# Fitting a helical minibinder to an MBL fold metallo-hydrolase

A surface that mixes greasy side chains with charged ones poses an awkward chemical problem: a binder must cover the former without stranding the latter away from water. This site, on an MBL fold metallo-hydrolase from Bacteroidota (possibly one domain of it), offered helices and strands rich in leucine, isoleucine and valine, bordered by lysine-rich loops. All structures and binding effects described here were computed, not measured.

Target sequence: MKTVAKDVYHIPLMPRNGINCYIIEGVLIDSGIRSSYKKIAKNVTDVPIHLHALTHAHADHQGCSNEICSQFKVPLYCHEKEVARAESGLATKDYPASQGMIAKFQQKHWAGKGQEVSKHLKKMITLKVLEYLKPQDMLMVISHFLEKKMVC

Starting binder: PSPAELMRRIERAQRARMDVQRQMLRFALRRLLEGGDDDDEDERIVERYMRQDRRLERIIRRLVRRLMAQ

This is the structural model for those sequences.
């Protein structure tokens, strides 16, 4: 778990930041894949939360939402368009037919149990912001470059 | 400018960029925690932050290219 700023934490769940979640001012944003639970739970023990929220209810975002909400006694919020996927756990139902094998793999191995959504949001500016910030290639390149120059 | 000065400018711009990104994320989260729907003003605020971030990205990219050319 990386501290990005006061009360802002990044939890990378796969190499090269392929899957991520965040704790921001006591809110757990996303929950990775089913096997992410142990790592997320350790970090939530260290940095307590009062709310869980999903940007998307796809298999790589909702994998631990049921377990986190049950274990840590926190509600789930998400956009109204995501509620059906979040509550059913059918996280790949909206995949195009051309991705049928990917959908089967992710549903079988990544997607977690459905979780009741306590609040249905009509607009979610947080999703827009997180999708904008998701690319980290420029930040990683610049940080790596600066580290090399400072060592020299 | 010297390589050392270029490095200082890059570092300063990177810190400014991270601060803009943090402010954008805190704003969006505050709106989520308040539980209301976003409005047109909220979208304008986020777009202003995104413009600031893109401006800083372009500055950093130009400075990195100048440093690598030395």
């Amino acid at each position: 778990m990386k501290t990005v700023a006061k009360d802002v934490y990044h939890i990378p769940l796969m190499p090269r930041n392929g899957i991520n979640c965040y704790i921001i001012e006591g809110v757990l944003i996303d929950s990775g894949i089913r096997s992410s639970y142990k790592k997320i739970a350790k970090n939530v023990t260290d940095v307590p939360i009062h709310l869980h929220a999903l940007t998307h209810a796809h298999a790589d975002h909702q994998g631990c939402s049921n377990e986190i909400c049950s274990q840590f006694k926190v509600p789930l919020y998400c956009h109204e368009k995501e509620v059906a996927r979040a509550e059913s756990g059918l996280a790949t139902k909206d995949y195009p037919a051309s991705q049928g094998m990917i959908a089967k793999f992710q549903q079988k191995h990544w997607a977690g149990k459905g979780q009741e959504v306590s609040k249905h949001l009509k607009k979610m500016i947080t999703l827009k912001v997180l999708e904008y910030l998701k690319p980290q290639d420029m930040l990683m390149v610049i940080s790596h470059f600066l580290e090399k120059k400072m060592v020299c | 400018p010297s390589p050392a000065e270029l490095m200082r400018r890059i570092e300063r711009a990177q810190r400014a960029r991270m601060d803009v990104q943090r402010q954008m994320l805190r704003f969006a989260l505050r709106r989520l925690l308040e539980g209301g729907d976003d409005d047109d003003e909220d979208e304008r605020i986020v777009e202003r932050y995104m413009r600031q971030d893109r401006r800083l990205e372009r500055i950093i990219r130009r400075l990195v290219r100048r440093l690598m050319a030395q």

The 70-residue binder had two helices joined by an acidic loop. Helix 1 lay across target Ile24, Val27 and Val129, the loop ran beside target Lys123, and helix 2 met target Lys128 and Tyr132. Each round made one or more substitutions in the baseline, the best design up to that point.

## Round 1: D39T

Binder Asp39, in the loop, only grazed target Lys123. Replacing it with threonine left predicted affinity essentially unchanged, and the baseline stood. Thr39 made the same glancing contact, while binder Arg31 settled against target Ile125. The charge at position 39 seemed to contribute little in this setting.

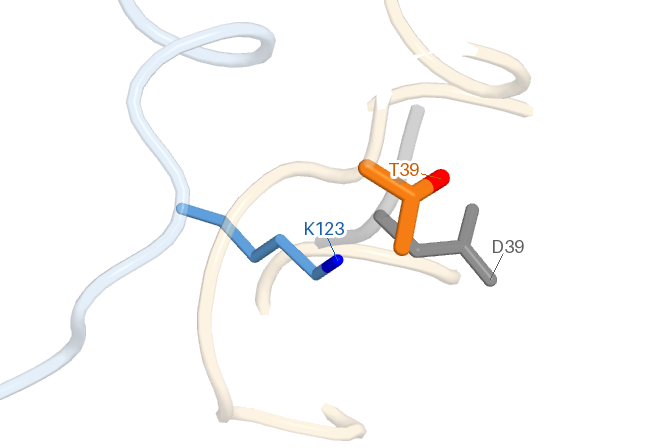
D39T beside target Lys123, with the old side chain gray, the new one orange and target residues blue. Here and below, any dashes link polar atoms that lie close in one sampled model; the discussion ignores those that don't recur across predictions.

## Round 2: M7I, L29I and G36R

In helix 1, binder Met7 rested on target Leu146, and Leu29 on target Ile24, Glu25 and Val27; loop residue Gly36 had no lasting partner. With all three substituted, predicted affinity rose, and this variant became the baseline.

Binder Ile7 reached target Cys152, binder Ile29 kept target Ile24 and Val27, and Arg36 remained free. Nearby, binder Leu25 picked up target Val8 and binder Arg30 formed a salt bridge with target Glu25, although binder Arg26 lost a backbone hydrogen bond to target Lys6. The branched isoleucine may have reseated the helix, but no substitution could be credited individually.

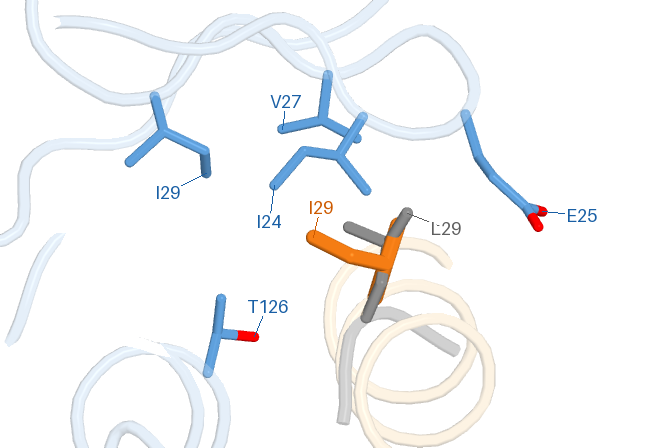
L29I among target Ile24, Glu25, Val27, Ile29 and Thr126.

## Round 3: R61M

Binder Arg61, in helix 2, made no persistent contact with the target. Methionine there had no clear effect on predicted affinity and was not kept. It found no partner either, so the lost charge probably mattered little to the interface.

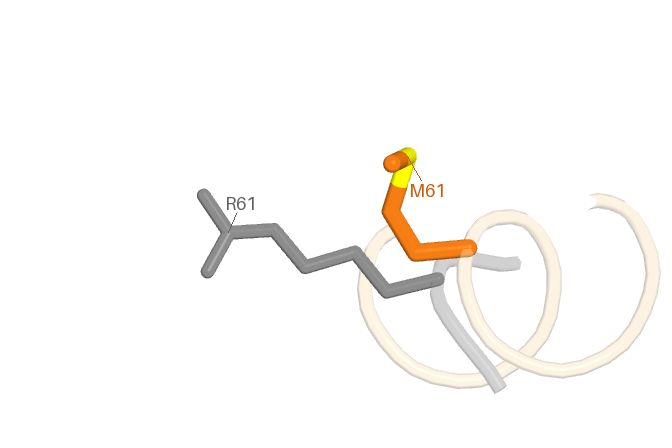
R61M, with no target residue near enough to draw.

## Round 4: R17Q

This substitution shortened and neutralized binder Arg17, which hydrogen-bonded from helix 1 to target Gln136. The complex was predicted to be about as stable as before, so arginine stayed. Gln17 merely brushed target Leu139, suggesting that the hydrogen bond was dispensable, as exposed ones competing with water often are.

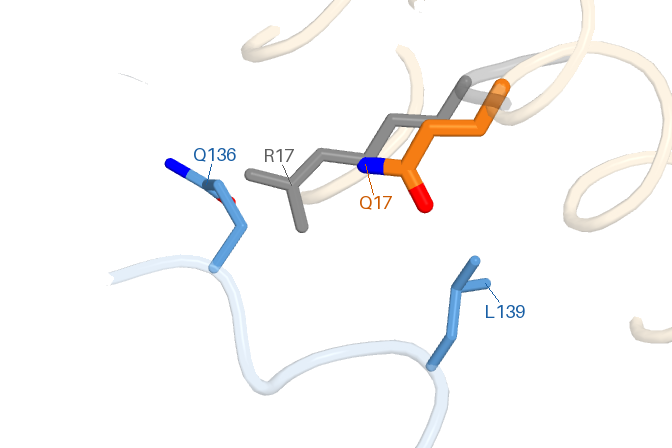
R17Q near target Gln136 and Leu139.

## Round 5: D42F, D53V and R54F

Three charged residues of helix 2 became hydrophobic. Binder Asp53 had packed against target Tyr132 and hydrogen-bonded to it, whereas Asp42 only skimmed target Ile125 and Arg54 skimmed Tyr132. Predicted affinity fell sharply, and the set was discarded.

No reliable binding arrangement emerged. Valine could not have preserved the hydrogen bond, but the two bulky phenylalanines may also have contributed.

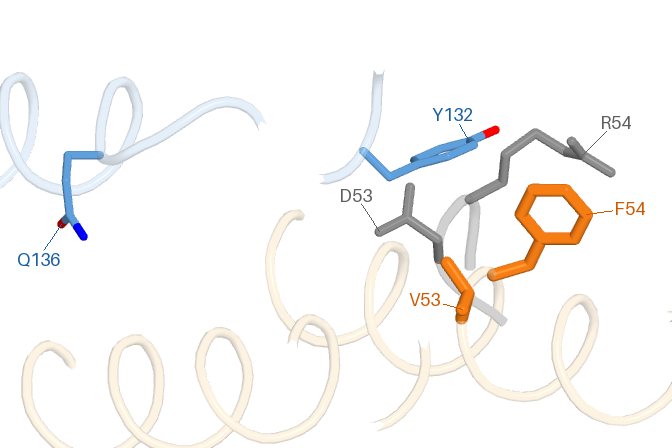
D53V and R54F near target Tyr132 and Gln136.

## Round 6: I45V

Binder Ile45, in helix 2, had no regular contact with the target. Trimming it to valine left predicted affinity level, and the baseline was retained. Val45 likewise stayed off the interface, consistent with so conservative a substitution passing almost unnoticed.

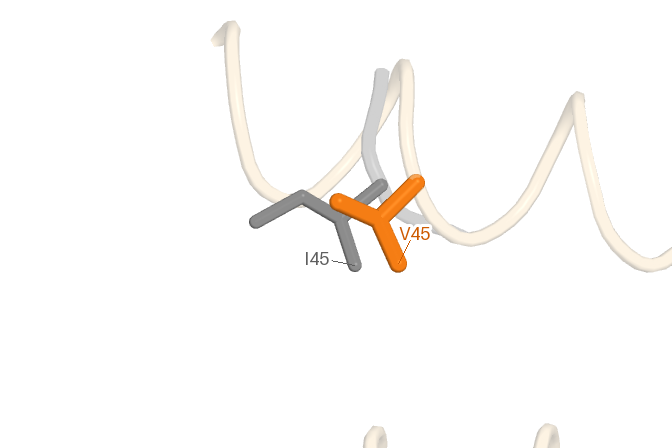
I45V, with no target residue within drawing range.

## Round 7: L25S, R30E and D53E

Binder Leu25 nestled against target Val8, Ile24 and Val129, Arg30 paired with target Glu25, and Asp53 held target Tyr132. Together the substitutions were predicted to destabilize the complex severely, and none was carried forward.

The binder could not be placed with confidence. Serine would leave a hydrophobic patch uncovered, Glu30 would face a like charge, and Glu53 might overreach the tyrosine; their shares could not be separated.

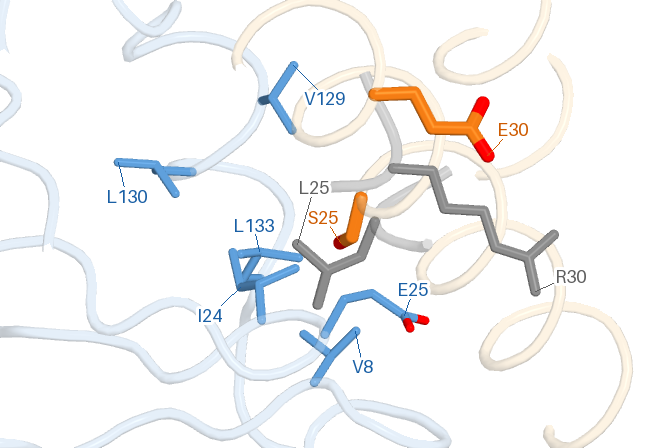
L25S and R30E with target Val8, Ile24, Glu25, Val129, Leu130 and Leu133.

## Round 8: L32H

Near the end of helix 1, binder Leu32 sat against target Leu51, Tyr77 and Leu121. With histidine in its place, predicted affinity fell, so leucine remained.

His32 kept target Leu121 and gained a hydrogen bond to target Thr126, but let go of Leu51 and Tyr77. Binder Asp37 also lost a backbone hydrogen bond to target Lys123. The new polar contact apparently did not repay the lost packing.

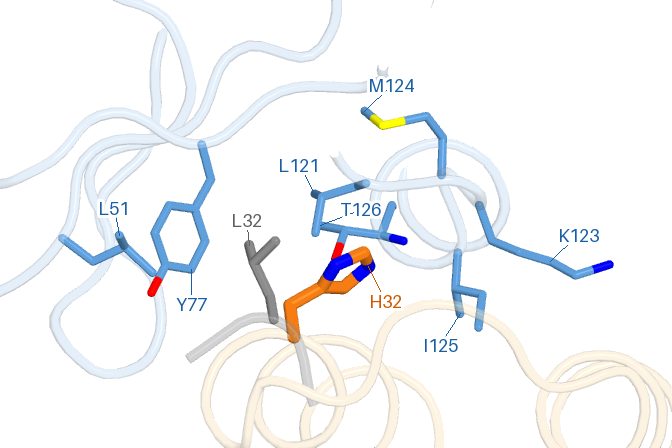
L32H surrounded by target Leu51, Tyr77, Leu121, Lys123, Met124, Ile125 and Thr126.

## Round 9: M24F

Binder Met24 lay against Val129 and Tyr132 on a target helix. Phenylalanine was predicted to weaken binding drastically and was dropped. There was no dependable pose to inspect, but since both residues are hydrophobic, shape was the likely problem: a rigid ring cannot bend into a narrow space as methionine can.

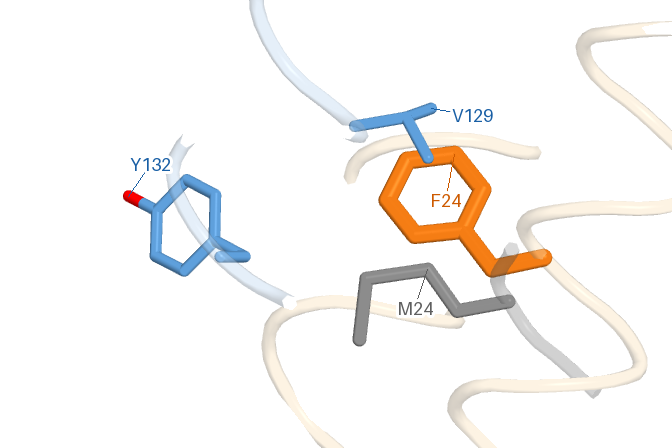
M24F beside target Val129 and Tyr132.

## Round 10: M50N

From helix 2, binder Met50 packed against target Lys128 and Tyr132, and its backbone hydrogen-bonded to the tyrosine. A steep fall in predicted affinity followed the substitution to asparagine, and the baseline stood. The binder's position became uncertain. A short amide presumably could not replace methionine's long nonpolar surface against the ring and the lysine's stalk.

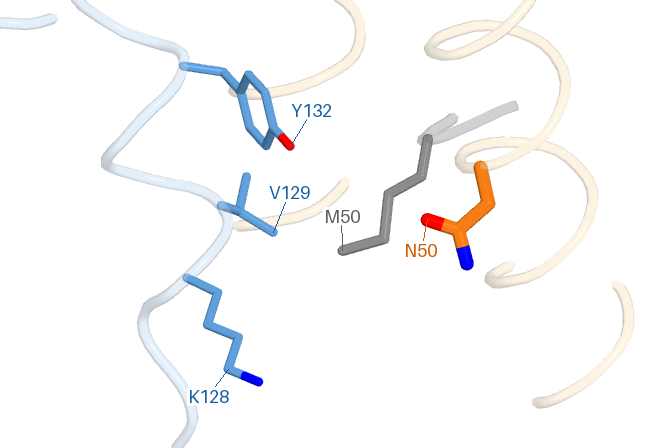
M50N near target Lys128, Val129 and Tyr132.

## Round 11: L32W

Binder Leu32, still against target Leu51, Tyr77 and Leu121, was now exchanged for tryptophan. This was predicted to destabilize the complex and was not adopted. No trustworthy pose resulted, though the indole may simply have been too large for a recess that accommodated leucine.

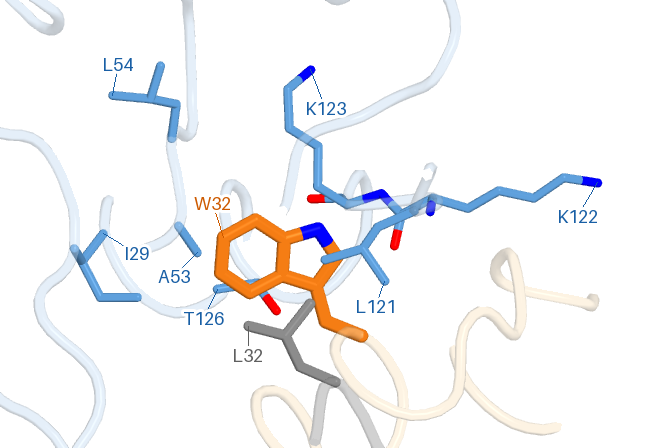
L32W with target Ile29, Ala53, Leu54, Leu121, Lys122, Lys123 and Thr126.

## Round 12: D39T

The first round's substitution returned on the round 2 baseline, where binder Asp39 lightly touched target Lys123 and Ile125. This time predicted affinity rose, and Thr39 joined the baseline.

The threonine itself still only grazed Lys123. Elsewhere, binder Phe27 gained target Ile125, Leu32 traded target Leu121 for Met124, and Asp37 gained target Lys122, while the loop lost backbone hydrogen bonds to target Lys119 and Lys123. The benefit may have been indirect and dependent on the round 2 substitutions; the contacts did not clearly explain it.

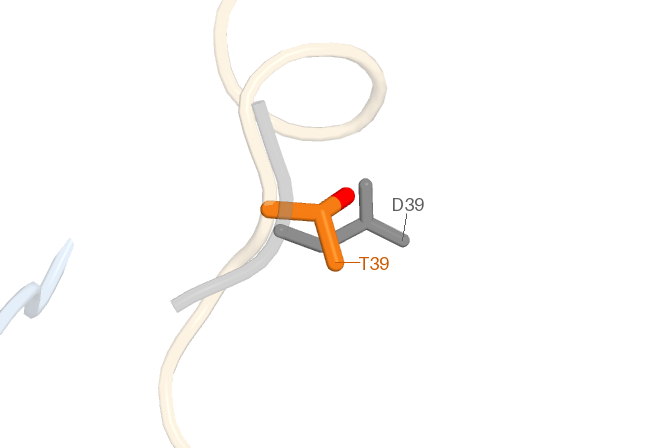
D39T in this later model, with no target residue close enough to show.

## Round 13: L32M

Binder Leu32 now contacted target Leu51, Tyr77 and Met124. Substituting methionine was predicted to destabilize the complex greatly, and leucine was kept.

Met32 lay against target Ala53, Leu121 and Thr126 instead. Binder Leu25 slipped off target Val8, and binder Glu43 lost its salt bridge to target Lys128. Taken with histidine and tryptophan, this suggested that the recess suited leucine's compact, branched shape, and that hydrophobicity alone was insufficient.

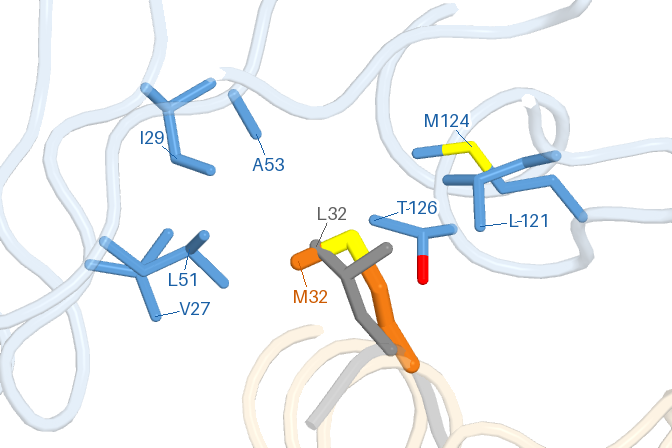
L32M among target Val27, Ile29, Leu51, Ala53, Leu121, Met124 and Thr126.

## Round 14: M24Q, L25K and L33F

All three positions lay in helix 1. Binder Met24 touched target Val129 and Tyr132, Leu25 covered target Val8, Ile24, Val129 and Leu133, and Leu33 met target Val27 and Leu51. Predicted affinity plunged, leaving the baseline in place.

No convincing pose was obtained. Burying an amide and a charge in the hydrophobic center was the plausible cost, though the phenylalanine's part remained unknown.

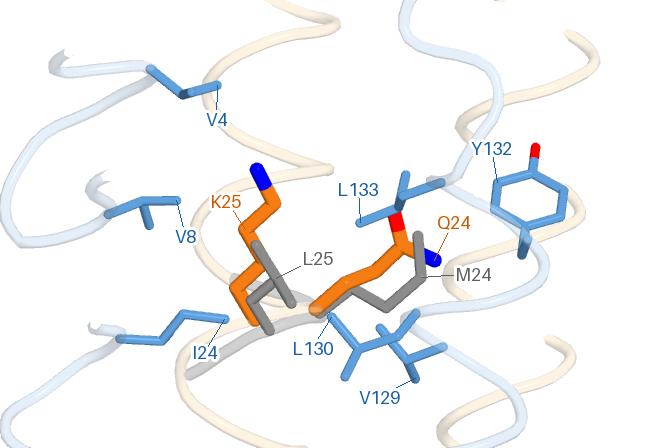
L25K and M24Q, laid onto the earlier design's pose, with target Val4, Val8, Ile24, Val129, Leu130, Tyr132 and Leu133.

## Round 15: L33E

Binder Leu33, resting on target Val27 and Leu51, was replaced with glutamate. The substitution was predicted to stabilize the complex and entered the baseline.

Glu33 gave up those contacts to pack against target His50 and hydrogen-bond with it, while binder Gln21 gained target Met138. Position 33 probably lay at the rim of the hydrophobic patch, where a carboxylate could reach the histidine and remain partly solvated.

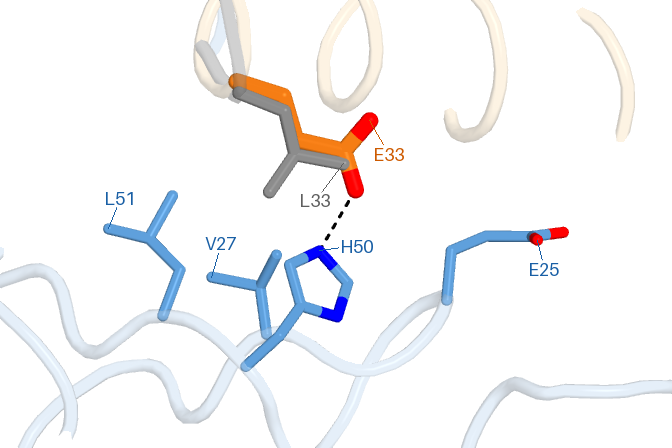
L33E near target Glu25, Val27, His50 and Leu51.

## Round 16: Q14N

Binder Gln14, in helix 1, made only passing contact with target Ile142. Shortening it to asparagine did not appreciably move predicted affinity, and glutamine stayed. Asn14 hydrogen-bonded to target Ser143, but binder Gln21 lost target Met138, and the two effects may have canceled.

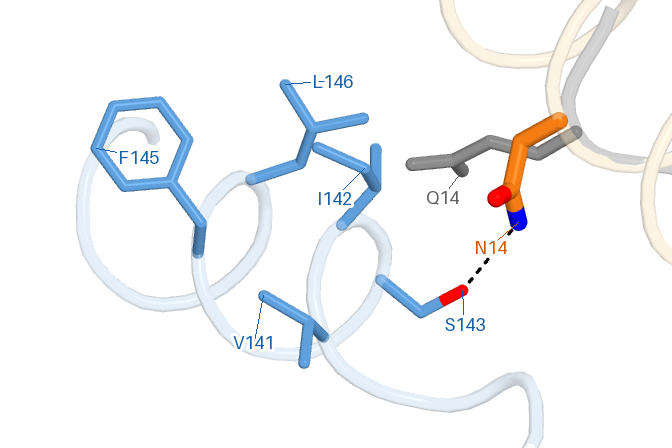
Q14N alongside target Val141, Ile142, Ser143, Phe145 and Leu146.

## Round 17: M50R, D53K and V64W

Along helix 2, binder Met50 contacted target Lys128, Val129 and Tyr132, Asp53 hydrogen-bonded to that tyrosine, and Val64 touched target Phe145. The combination produced a large fall in predicted affinity and was set aside.

The binder shifted on the target. Arg50 retained only Tyr132, Lys53 formed a salt bridge with target Asp137, and Trp64 moved onto target Ile142 and Leu146. Meanwhile, binder Met24 lost Tyr132 and Leu25 lost target Leu133. The new contacts seemed to come at the expense of central packing, though no single substitution could be blamed.

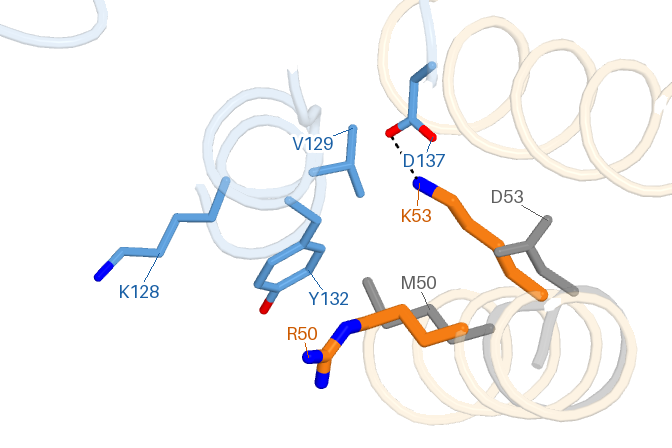
M50R and D53K with target Lys128, Val129, Tyr132 and Asp137.

## The final design

The best design was the round 15 baseline, carrying M7I, L29I, G36R, D39T and L33E. Its predicted affinity was far above that of the starting binder, and its interface was modelled with confidence.

Final binder: PSPAELIRRIERAQRARMDVQRQMLRFAIRRLEEGRDDTDEDERIVERYMRQDRRLERIIRRLVRRLMAQ

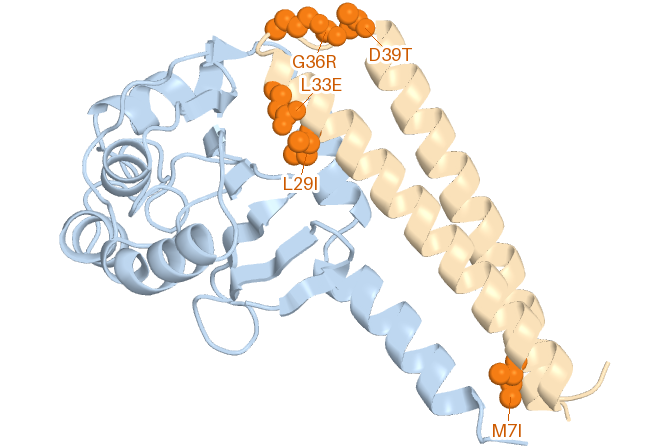
The whole final complex, with the target pale blue, the binder pale orange and side chains that differ from the start as orange spheres.

## What this target wants from a binder

The predictions favored a closely fitted aliphatic center. That meant flexible methionines at binder positions 24 and 50 against target Val129 and Tyr132, leucine at 25 over target Val8, Ile24 and Leu133, a branched hydrophobic residue at 29 on target Ile24 and Val27, and leucine at 32 against target Leu51 and Tyr77. The evidence was most direct for positions 24, 32 and 50, each tested alone.

Around that center, the models favored polar partners: binder Glu33 for target His50, Asp53 for target Tyr132, and the acidic Asp40, Glu43 and Glu47 for target Lys123 and Lys128. Of these, only Glu33 was isolated by a single substitution. Threonine at 39 helped only on the later baseline, and binder positions 14, 17, 45 and 61 tolerated the substitutions tried.

The predictions argued against rings at binder positions 24 and 32, even a methionine at 32, and polar or charged side chains in the hydrophobic center. A new hydrogen bond or salt bridge did not make up for disturbed central packing.